Engineer: The target is a DUF6527 family protein from an unclassified Paenibacillus, possibly just one domain of it: MILHPIEWSAGEKAWRFFCPGCKQFHPIVEGQWQFNGDMERPTFSPSLLVGAGTNEVCHSFIVDGKIQYLSDCFHELAGSTVDMPHSERKGMK

The starting minibinder is: MLTLKIKDLGKGRVLFIIEDDDGEIIYKIIVKEKYADEVEKAAKEAVEKYNNTEDETQLILEQLMINGGVKVGYAVEKLN

Folding the sequences together gives this model.
Amino acid sequence: MILHPIEWSAGEKAWRFFCPGCKQFHPIVEGQWQFNGDMERPTFSPSLLVGAGTNEVCHSFIVDGKIQYLSDCFHELAGSTVDMPHSERKGMK
Amino acid sequence: MLTLKIKDLGKGRVLFIIEDDDGEIIYKIIVKEKYADEVEKAAKEAVEKYNNTEDETQLILEQLMINGGVKVGYAVEKLN
């Protein structure tokens, strides 16, 4: 699965996906982003900014099942575009 | 049980660590102090929810998210 449904902050519905740059899952909270409804080629708008004000900023666009990393990402995939990986829940499988 | 530790690093930086009973670090992040109160609130809620769950669970502490609205949160997921 590319997108995994989760409960965010004890009640909000969200999706999570595996970010190869951060090597961690990121949440996308339902209702705060527009979602095209395509589970195989997700598009969310606007951009996703994770970890603002931390030492691990990850800034991206999620378009047609791809992660388009902006140059301000803290990791080595900054400025590149990759396919969203298929992952098991919690990245364990 | 998870334990939250908070350390002021100086220079406007705060370190957040979540450890398990064996001392393994489950989550670690350095946050600018202007966001530290919000991160602390979310981290405490996550740890408390995990520690109060009666069934076997796994904490999936996703990276705390701060977007244009400075929102911080967590996920706790049951294993079964």

Analyst: The structures and binding effects here may be plausible, but all are computed rather than measured.

Engineer: What does Y27R+E62Q+K71I do to the binder?

Analyst: Computed binding goes up, making this the current lead. Binder strand positions 27 and 71 have no consistent contact at the start, but R27 forms a salt bridge with target E56, and I71 rests against target Q32. Position 62 trades its salt bridge with target R16 for hydrogen bonds to target Q24 and the F25 backbone, plus contact with P27 and V50. The pose also shifts, bringing binder Q58 and I60 onto target F25, so no single change can take the credit.

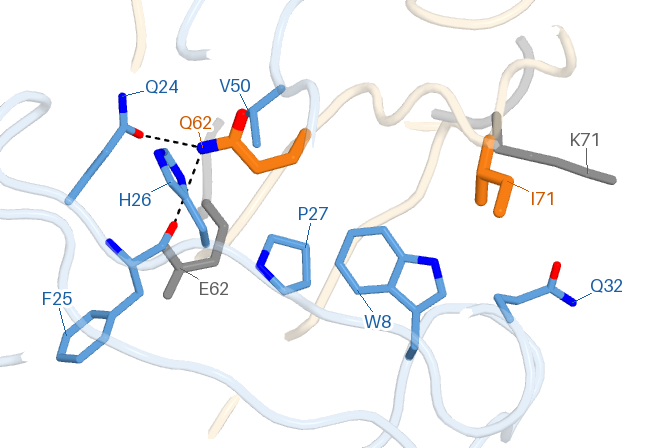
E62Q and K71I near target Q24, F25, P27, Q32 and V50, with the old binder laid onto the new pose, old side chains gray, new ones orange and target residues blue. In every panel, a dashed line is a polar contact in that particular model; a bond that most other predictions lack is treated as absent in the text.

Engineer: What about Y35I+E77P+L79F on that lead?

Analyst: It is far inferior by the score, and the binder cannot be placed reliably. In the lead, helix residue Y35 touches target G53, E77 pairs with target R16, and loop residue L79 meets target K90. Proline removes a charge and a backbone NH from a strand, which may contribute.

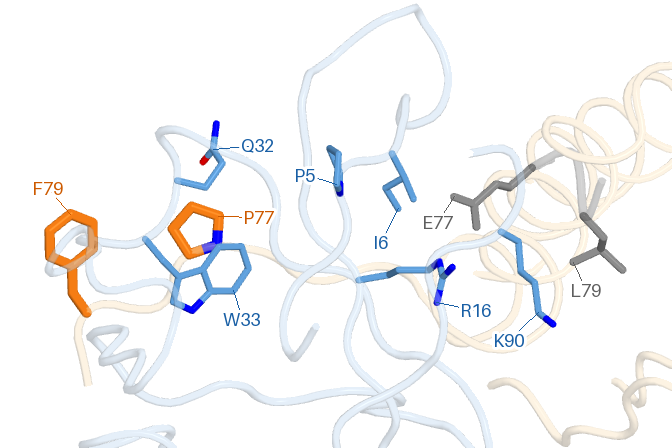
E77P and L79F near target R16 and K90, with the mutant laid onto the lead's pose.

Engineer: And L64V+Y74F+A75R?

Analyst: Computed binding falls sharply, with no dependable pose. The lead's L64 sits against target P27, W33 and V50, Y74 makes backbone hydrogen bonds with target S9, and A75 touches target W8. Valine may be too short for the hydrophobic patch, or arginine too large beside W8.

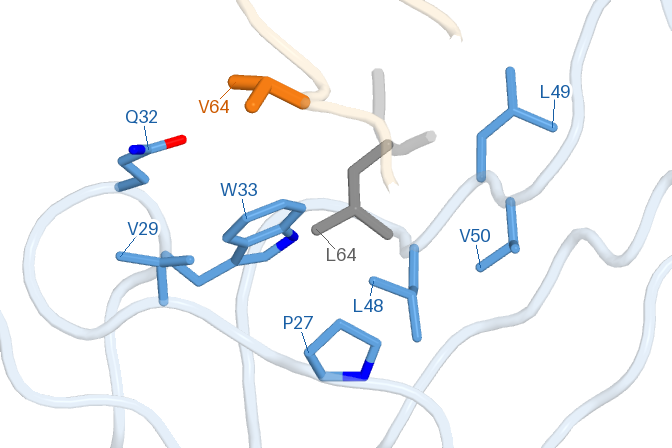
L64V near target P27, W33 and V50.

Engineer: How does Q58M+A75R+K78L fare?

Analyst: It is predicted to be damaging, and its placement is uncertain. Binder Q58 normally touches target F25, while K78 has no regular partner. A75R is shared with the previous mutant, adding to the suspicion that a long, charged side chain fits poorly against target W8.

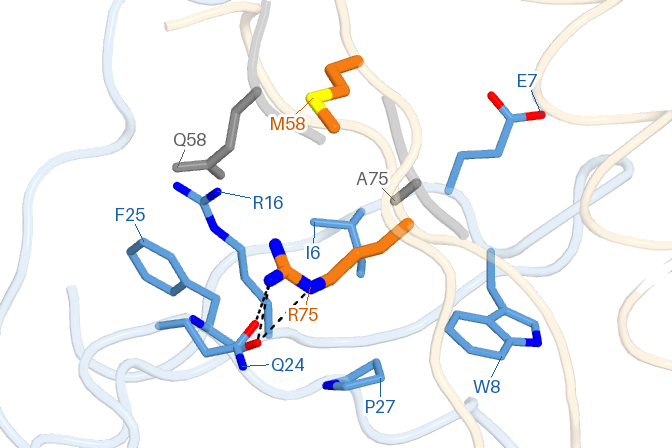
A75R and Q58M near target W8, R16 and F25.

Engineer: What happens with Y74S+E77R+L79Q?

Analyst: Computed binding drops steeply, and no convincing pose emerges. Serine could keep the backbone bonds to target S9 but lacks the ring of Y74, and glutamine makes the contact with target K90 more polar. E77R puts a positive charge where the lead pairs with target R16, so repulsion is plausible.

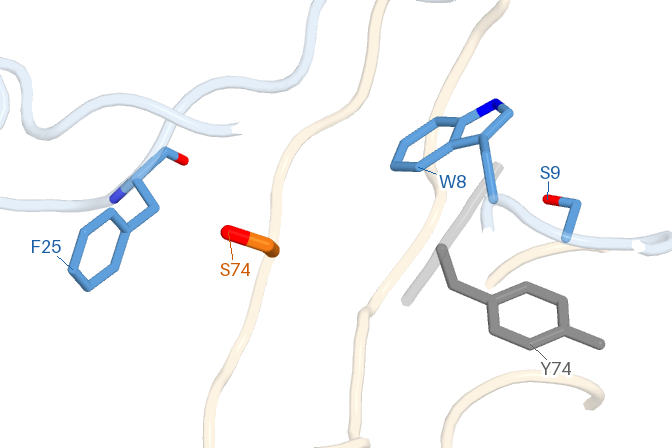
Y74S near target W8, S9 and F25, with the mutant laid onto the lead's pose.

Engineer: And Q62V+N67H+L79R?

Analyst: This mutant is inferior by the score. Valine cannot make the side-chain hydrogen bonds of Q62, and the position loses its contacts with target Q24, F25, P27 and V50. Binder Q58 and I60 also leave target F25. In the loops, H67 only grazes target P46, as asparagine does, and R79 exchanges target K90 for a faint contact with R89. The losses around position 62 seem the likeliest cause.

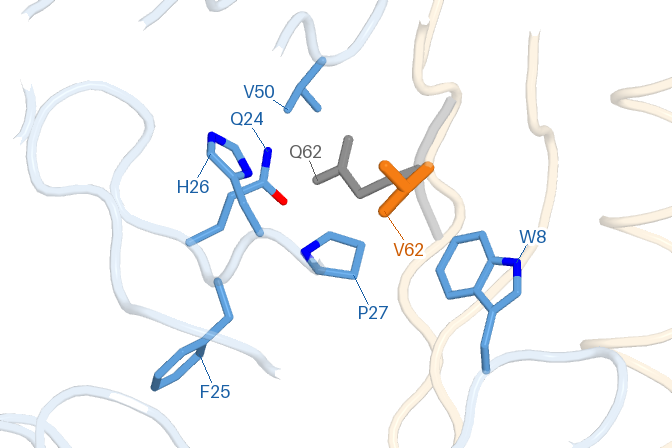
Q62V near target Q24, F25, P27 and V50.

Engineer: What does V31I+K32N+E77K give?

Analyst: Computed binding goes down, and the pose is unresolved. In the lead, V31 brushes target G53 and T54, and K32 bonds to G53 through its backbone, which asparagine could also do. E77K again reverses the charge facing target R16, a possible but unisolated cause.

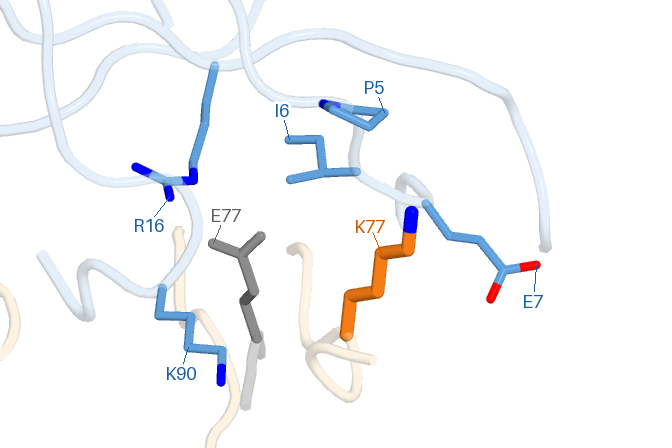
E77K near target I6, R16 and K90.

Engineer: How about K32L+Y35S+G73W?

Analyst: The combination is predicted to be severely damaging, leaving no trustworthy pose. Binder K32 and Y35 both lie against target G53, and serine removes the ring covering that loop. Tryptophan also adds bulk where G73 skims target W8 and S9. Either could matter.

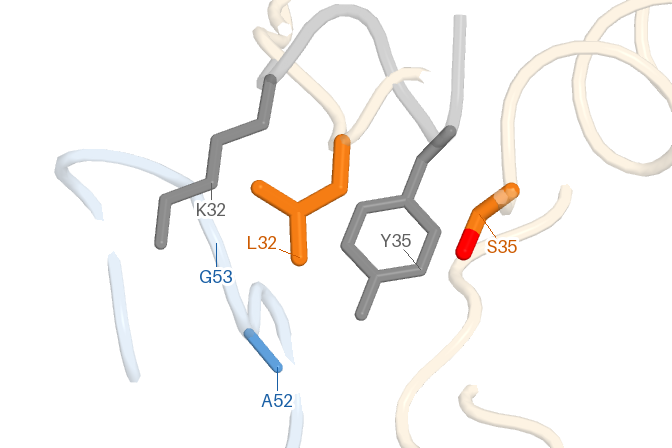
K32L and Y35S near target A52 and G53.

Engineer: What comes of Q63P+M65K+G69R?

Analyst: It is predicted to be advantageous and becomes the current lead. Binder Q63 already hydrogen bonds to the backbone of target G51 and A52. P63 bonds to both through its own backbone and adds close contact with G51 and T54, so its rigid ring may suit this glycine-rich loop. K65 keeps methionine's backbone pairing with target L49 but loses A52, and position 69 stays out of contact. Binder I60 also gains target W8. Proline is an appealing explanation, though untested alone.

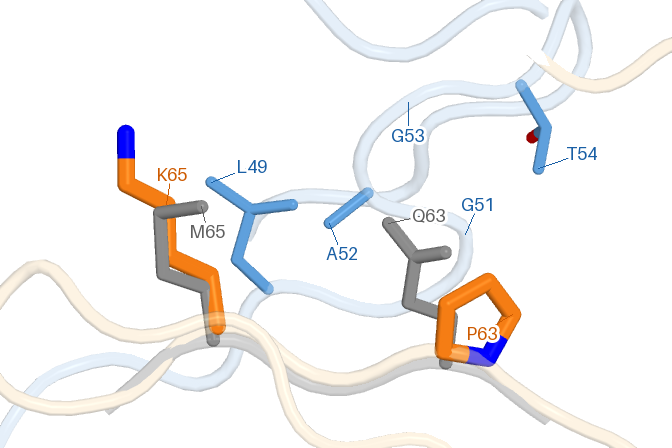
Q63P and M65K near target L49, G51, A52 and T54.

Engineer: From that lead, what does I30S+I60V+I66L do?

Analyst: Computed binding goes down heavily, with no reliable placement. The lead's I30 touches and hydrogen bonds to target N55, I60 spans target W8, R16, F25 and P27, and I66 meets target W33 and P46. Serine may weaken the strand that pairs with N55, while valine offers less surface to the aromatic patch.

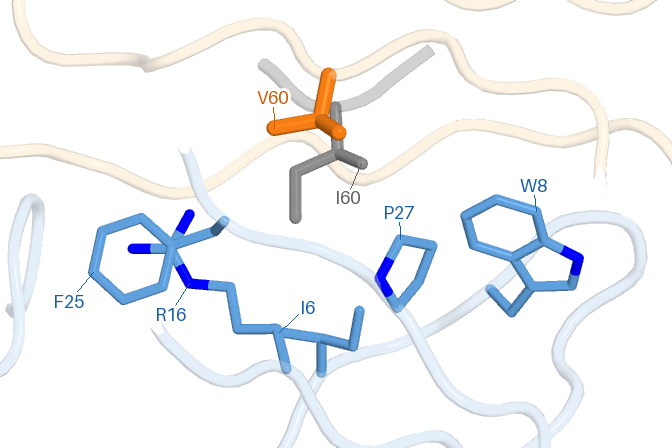
I60V near target W8, R16, F25 and P27.

Engineer: And I26V+I60V+I66V?

Analyst: By the score it is far inferior, again without a credible pose. Each change removes just one carbon. Binder I26 has no lasting target contact, whereas I60 and I66 lie against aromatic residues. The recurrence of I60V suggests that position needs isoleucine's reach, though effects on the binder's fold are also possible.

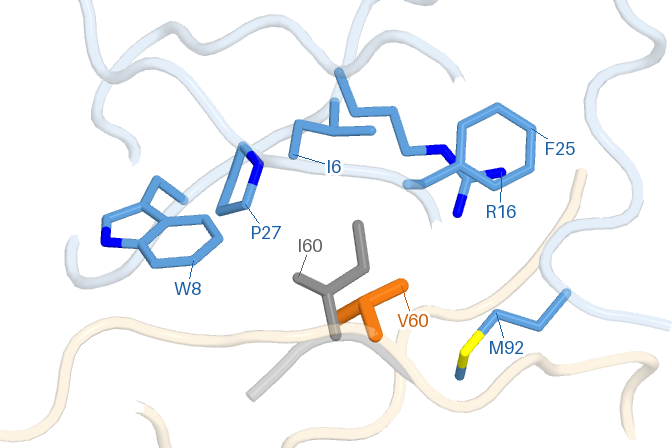
I60V near target I6, W8, R16, F25 and P27.

Engineer: What about K32S+Q58I?

Analyst: Computed binding rises, and this is now the current lead. S32 keeps the backbone bond to target G53 while giving up lysine's packing there. Binder Q58 touches target F25, and I58 reaches R16 as well. A strand-favoring hydrophobic residue plausibly suits the ring and the nonpolar stem of arginine, but the two changes are not separated.

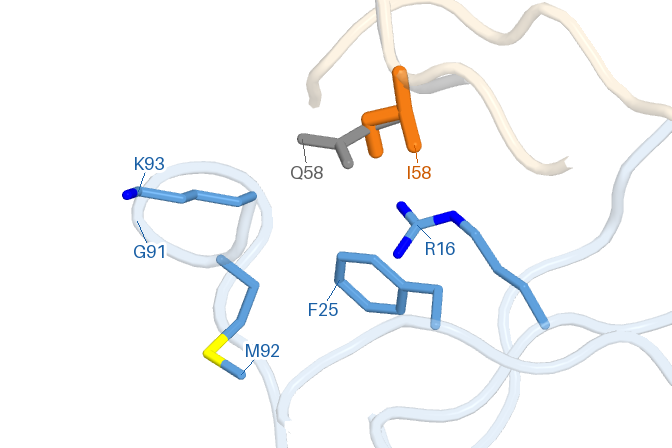
Q58I near target R16 and F25.

Engineer: How does E33K+K65M+V70L compare with that?

Analyst: It is inferior by the score. Binder helix position 33 stays out of contact, and M65 keeps target L49 while adding A52. However, L70 only grazes A52, against which valine sits closely. Binder I60 loses target W8, and Q62 exchanges target P27 and G51 for a bond to F25. A poorer fit at 70 is one possibility.

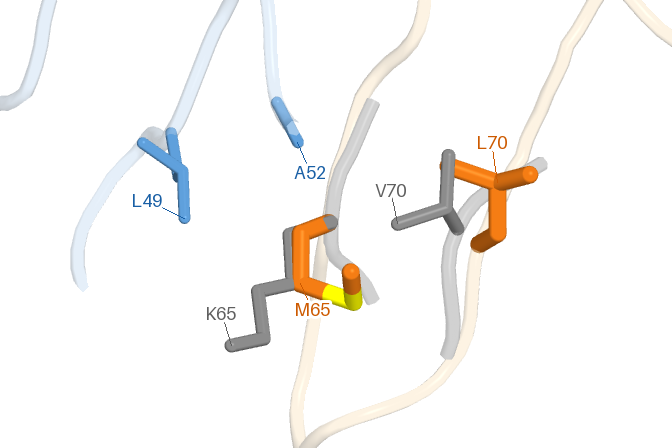
K65M and V70L near target L49 and A52.

Engineer: And I29V+E38K?

Analyst: The pair is predicted to be tolerated, with about the same result, so the lead stays. V29 sits against target T54 and E56, which isoleucine only brushes, and helix position 38 makes no contact either way. Binder R27 loses its salt bridge, I60 loses target W8, and Q62 moves from target P27 to bonds with Q24 and F25, all without an evident net cost.

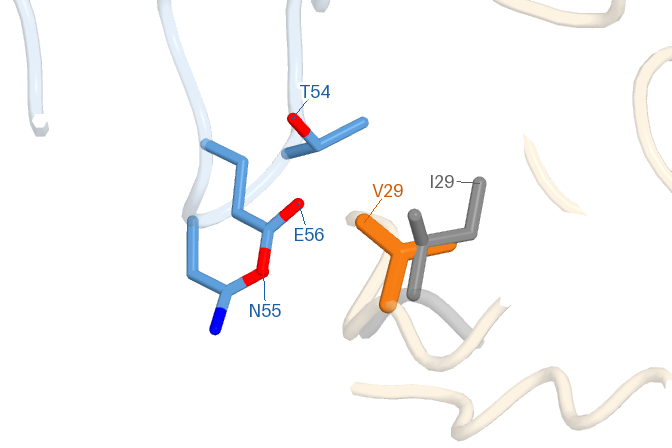
I29V near target T54, N55 and E56.

Engineer: What does I29V+K65M+I66V do?

Analyst: Computed binding is essentially level, and the lead is retained. V29 again meets target T54 and E56, M65 adds target A52 to L49, and V66 keeps target Q32 and W33 while adding P46. Since K65M and I66V are accommodated here, suspicion for their earlier mutants leans toward companions such as V70L and I60V.

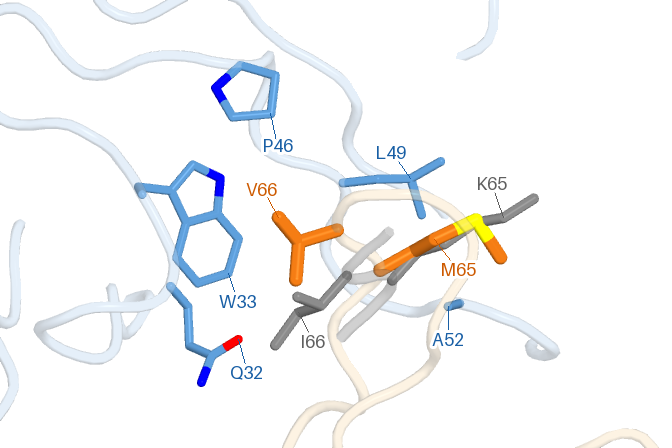
K65M and I66V near target Q32, W33, P46, L49 and A52.

Engineer: How about P63Y+G73W+N80Y?

Analyst: It is predicted to be strongly damaging. Y63 keeps target G51 and T54 but loses proline's bond and contact with A52. W73 presses against target W8, which glycine only skims, and terminal Y80 leaves target R89 and just brushes K90. Binder I58 and I60 both lose target F25, and I60 loses P27. The larger rings may displace the binder, and new salt bridges from E77 to target R16 and R89 do not compensate.

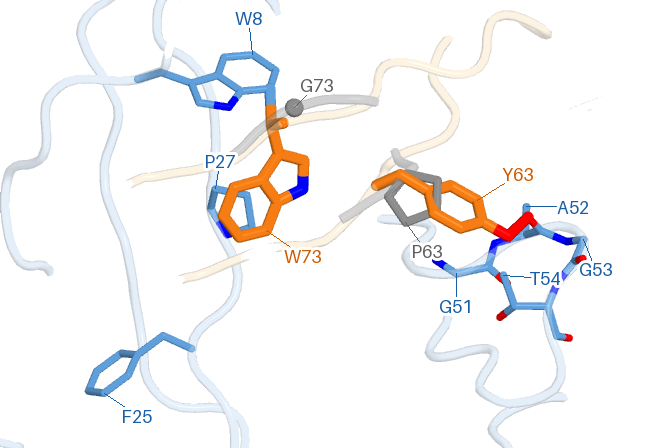
P63Y and G73W near target W8, G51, A52 and T54.

Engineer: And I29V+A75S?

Analyst: Computed binding goes down a long way. V29 touches target T54, and because I29V appears in two neutral mutants, A75S is the likely cause. Alanine lies against target W8, whereas serine only skims I6, E7, W8 and P27. Binder I58 also loses target F25, and I60 loses W8 and R16. A hydroxyl seems poorly suited to this largely nonpolar spot.

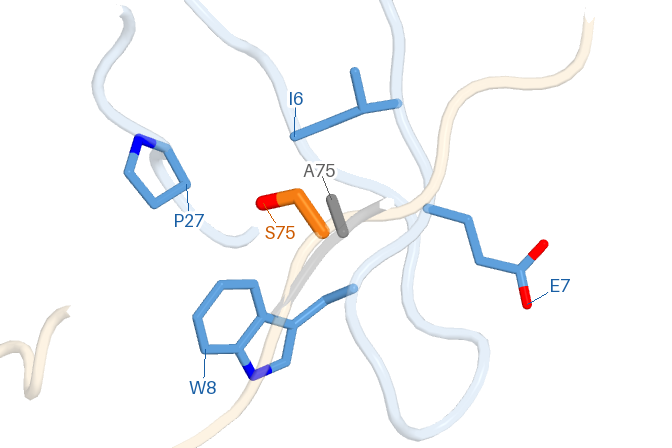
A75S near target I6, E7, W8 and P27.

Engineer: What does R27W+P63D+L79I give?

Analyst: The mutant is far inferior by the score. W27 loses the salt bridge to target E56, although neutral mutants lose that too. D63 still bonds to target G51 and A52, but no longer nestles against A52 and T54. I79 turns faint contacts with the target's tail into closer ones with K90 and G91, while binder Y35 loses target G53 and I58 loses F25. Replacing proline's ring with a charge may disturb the fit.

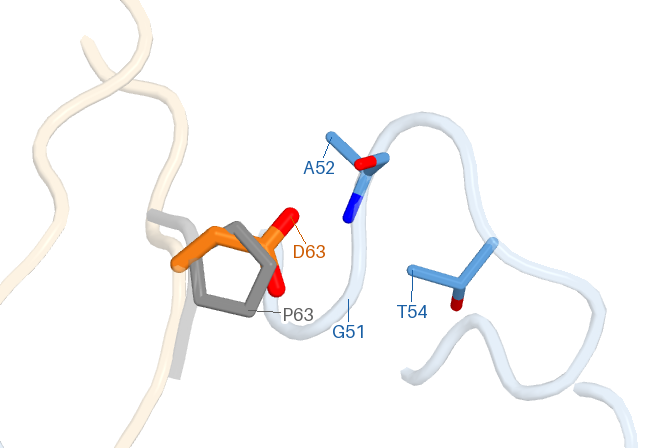
P63D near target G51, A52 and T54.

Engineer: Which design is best overall?

Analyst: The lead carrying Y27R+K32S+Q58I+E62Q+Q63P+M65K+G69R+K71I, which has a confidently modelled interface and is far superior to the start by the score: MLTLKIKDLGKGRVLFIIEDDDGEIIRKIIVSEKYADEVEKAAKEAVEKYNNTEDETILILQPLKINGRVIVGYAVEKLN

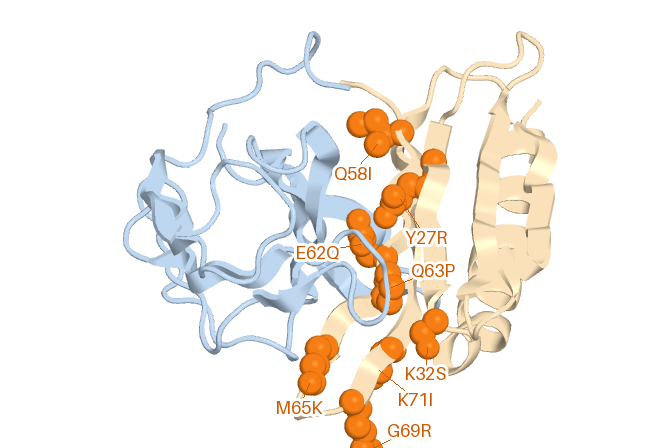
The whole final complex, with the target pale blue, the binder pale orange and side chains that differ from the start as orange spheres.

Engineer: What does this target want from a binder?

Analyst: The predictions favor backbone pairing supported by closely fitted hydrophobic side chains. Binder I30, S32, P63, K65 and Y74 make backbone bonds to target N55, G53, G51 and A52, L49, and S9, respectively. Binder I58, I60, L64 and A75 cover the patch formed by target W8, R16, F25, P27 and V50, with isoleucine favored at 58 and 60, leucine at 64 and a small nonpolar residue at 75. Glutamine at 62 supplies hydrogen bonds beside that patch. P63, V70 and Y35 fit against the target's G51 to T54 loop, while isoleucine or valine at 66 meets target Q32 and W33.

Binder positions 29 and 65 allow some variation, and the salt bridge from R27 appears dispensable. The predictions argue against serine or arginine at 75, valine at 60 or 62, tyrosine or aspartate at 63, tryptophan at 73, loss of the ring at 35, and proline or a positive charge at 77. The case is strongest against A75S, while the rest are inferences from changes made together.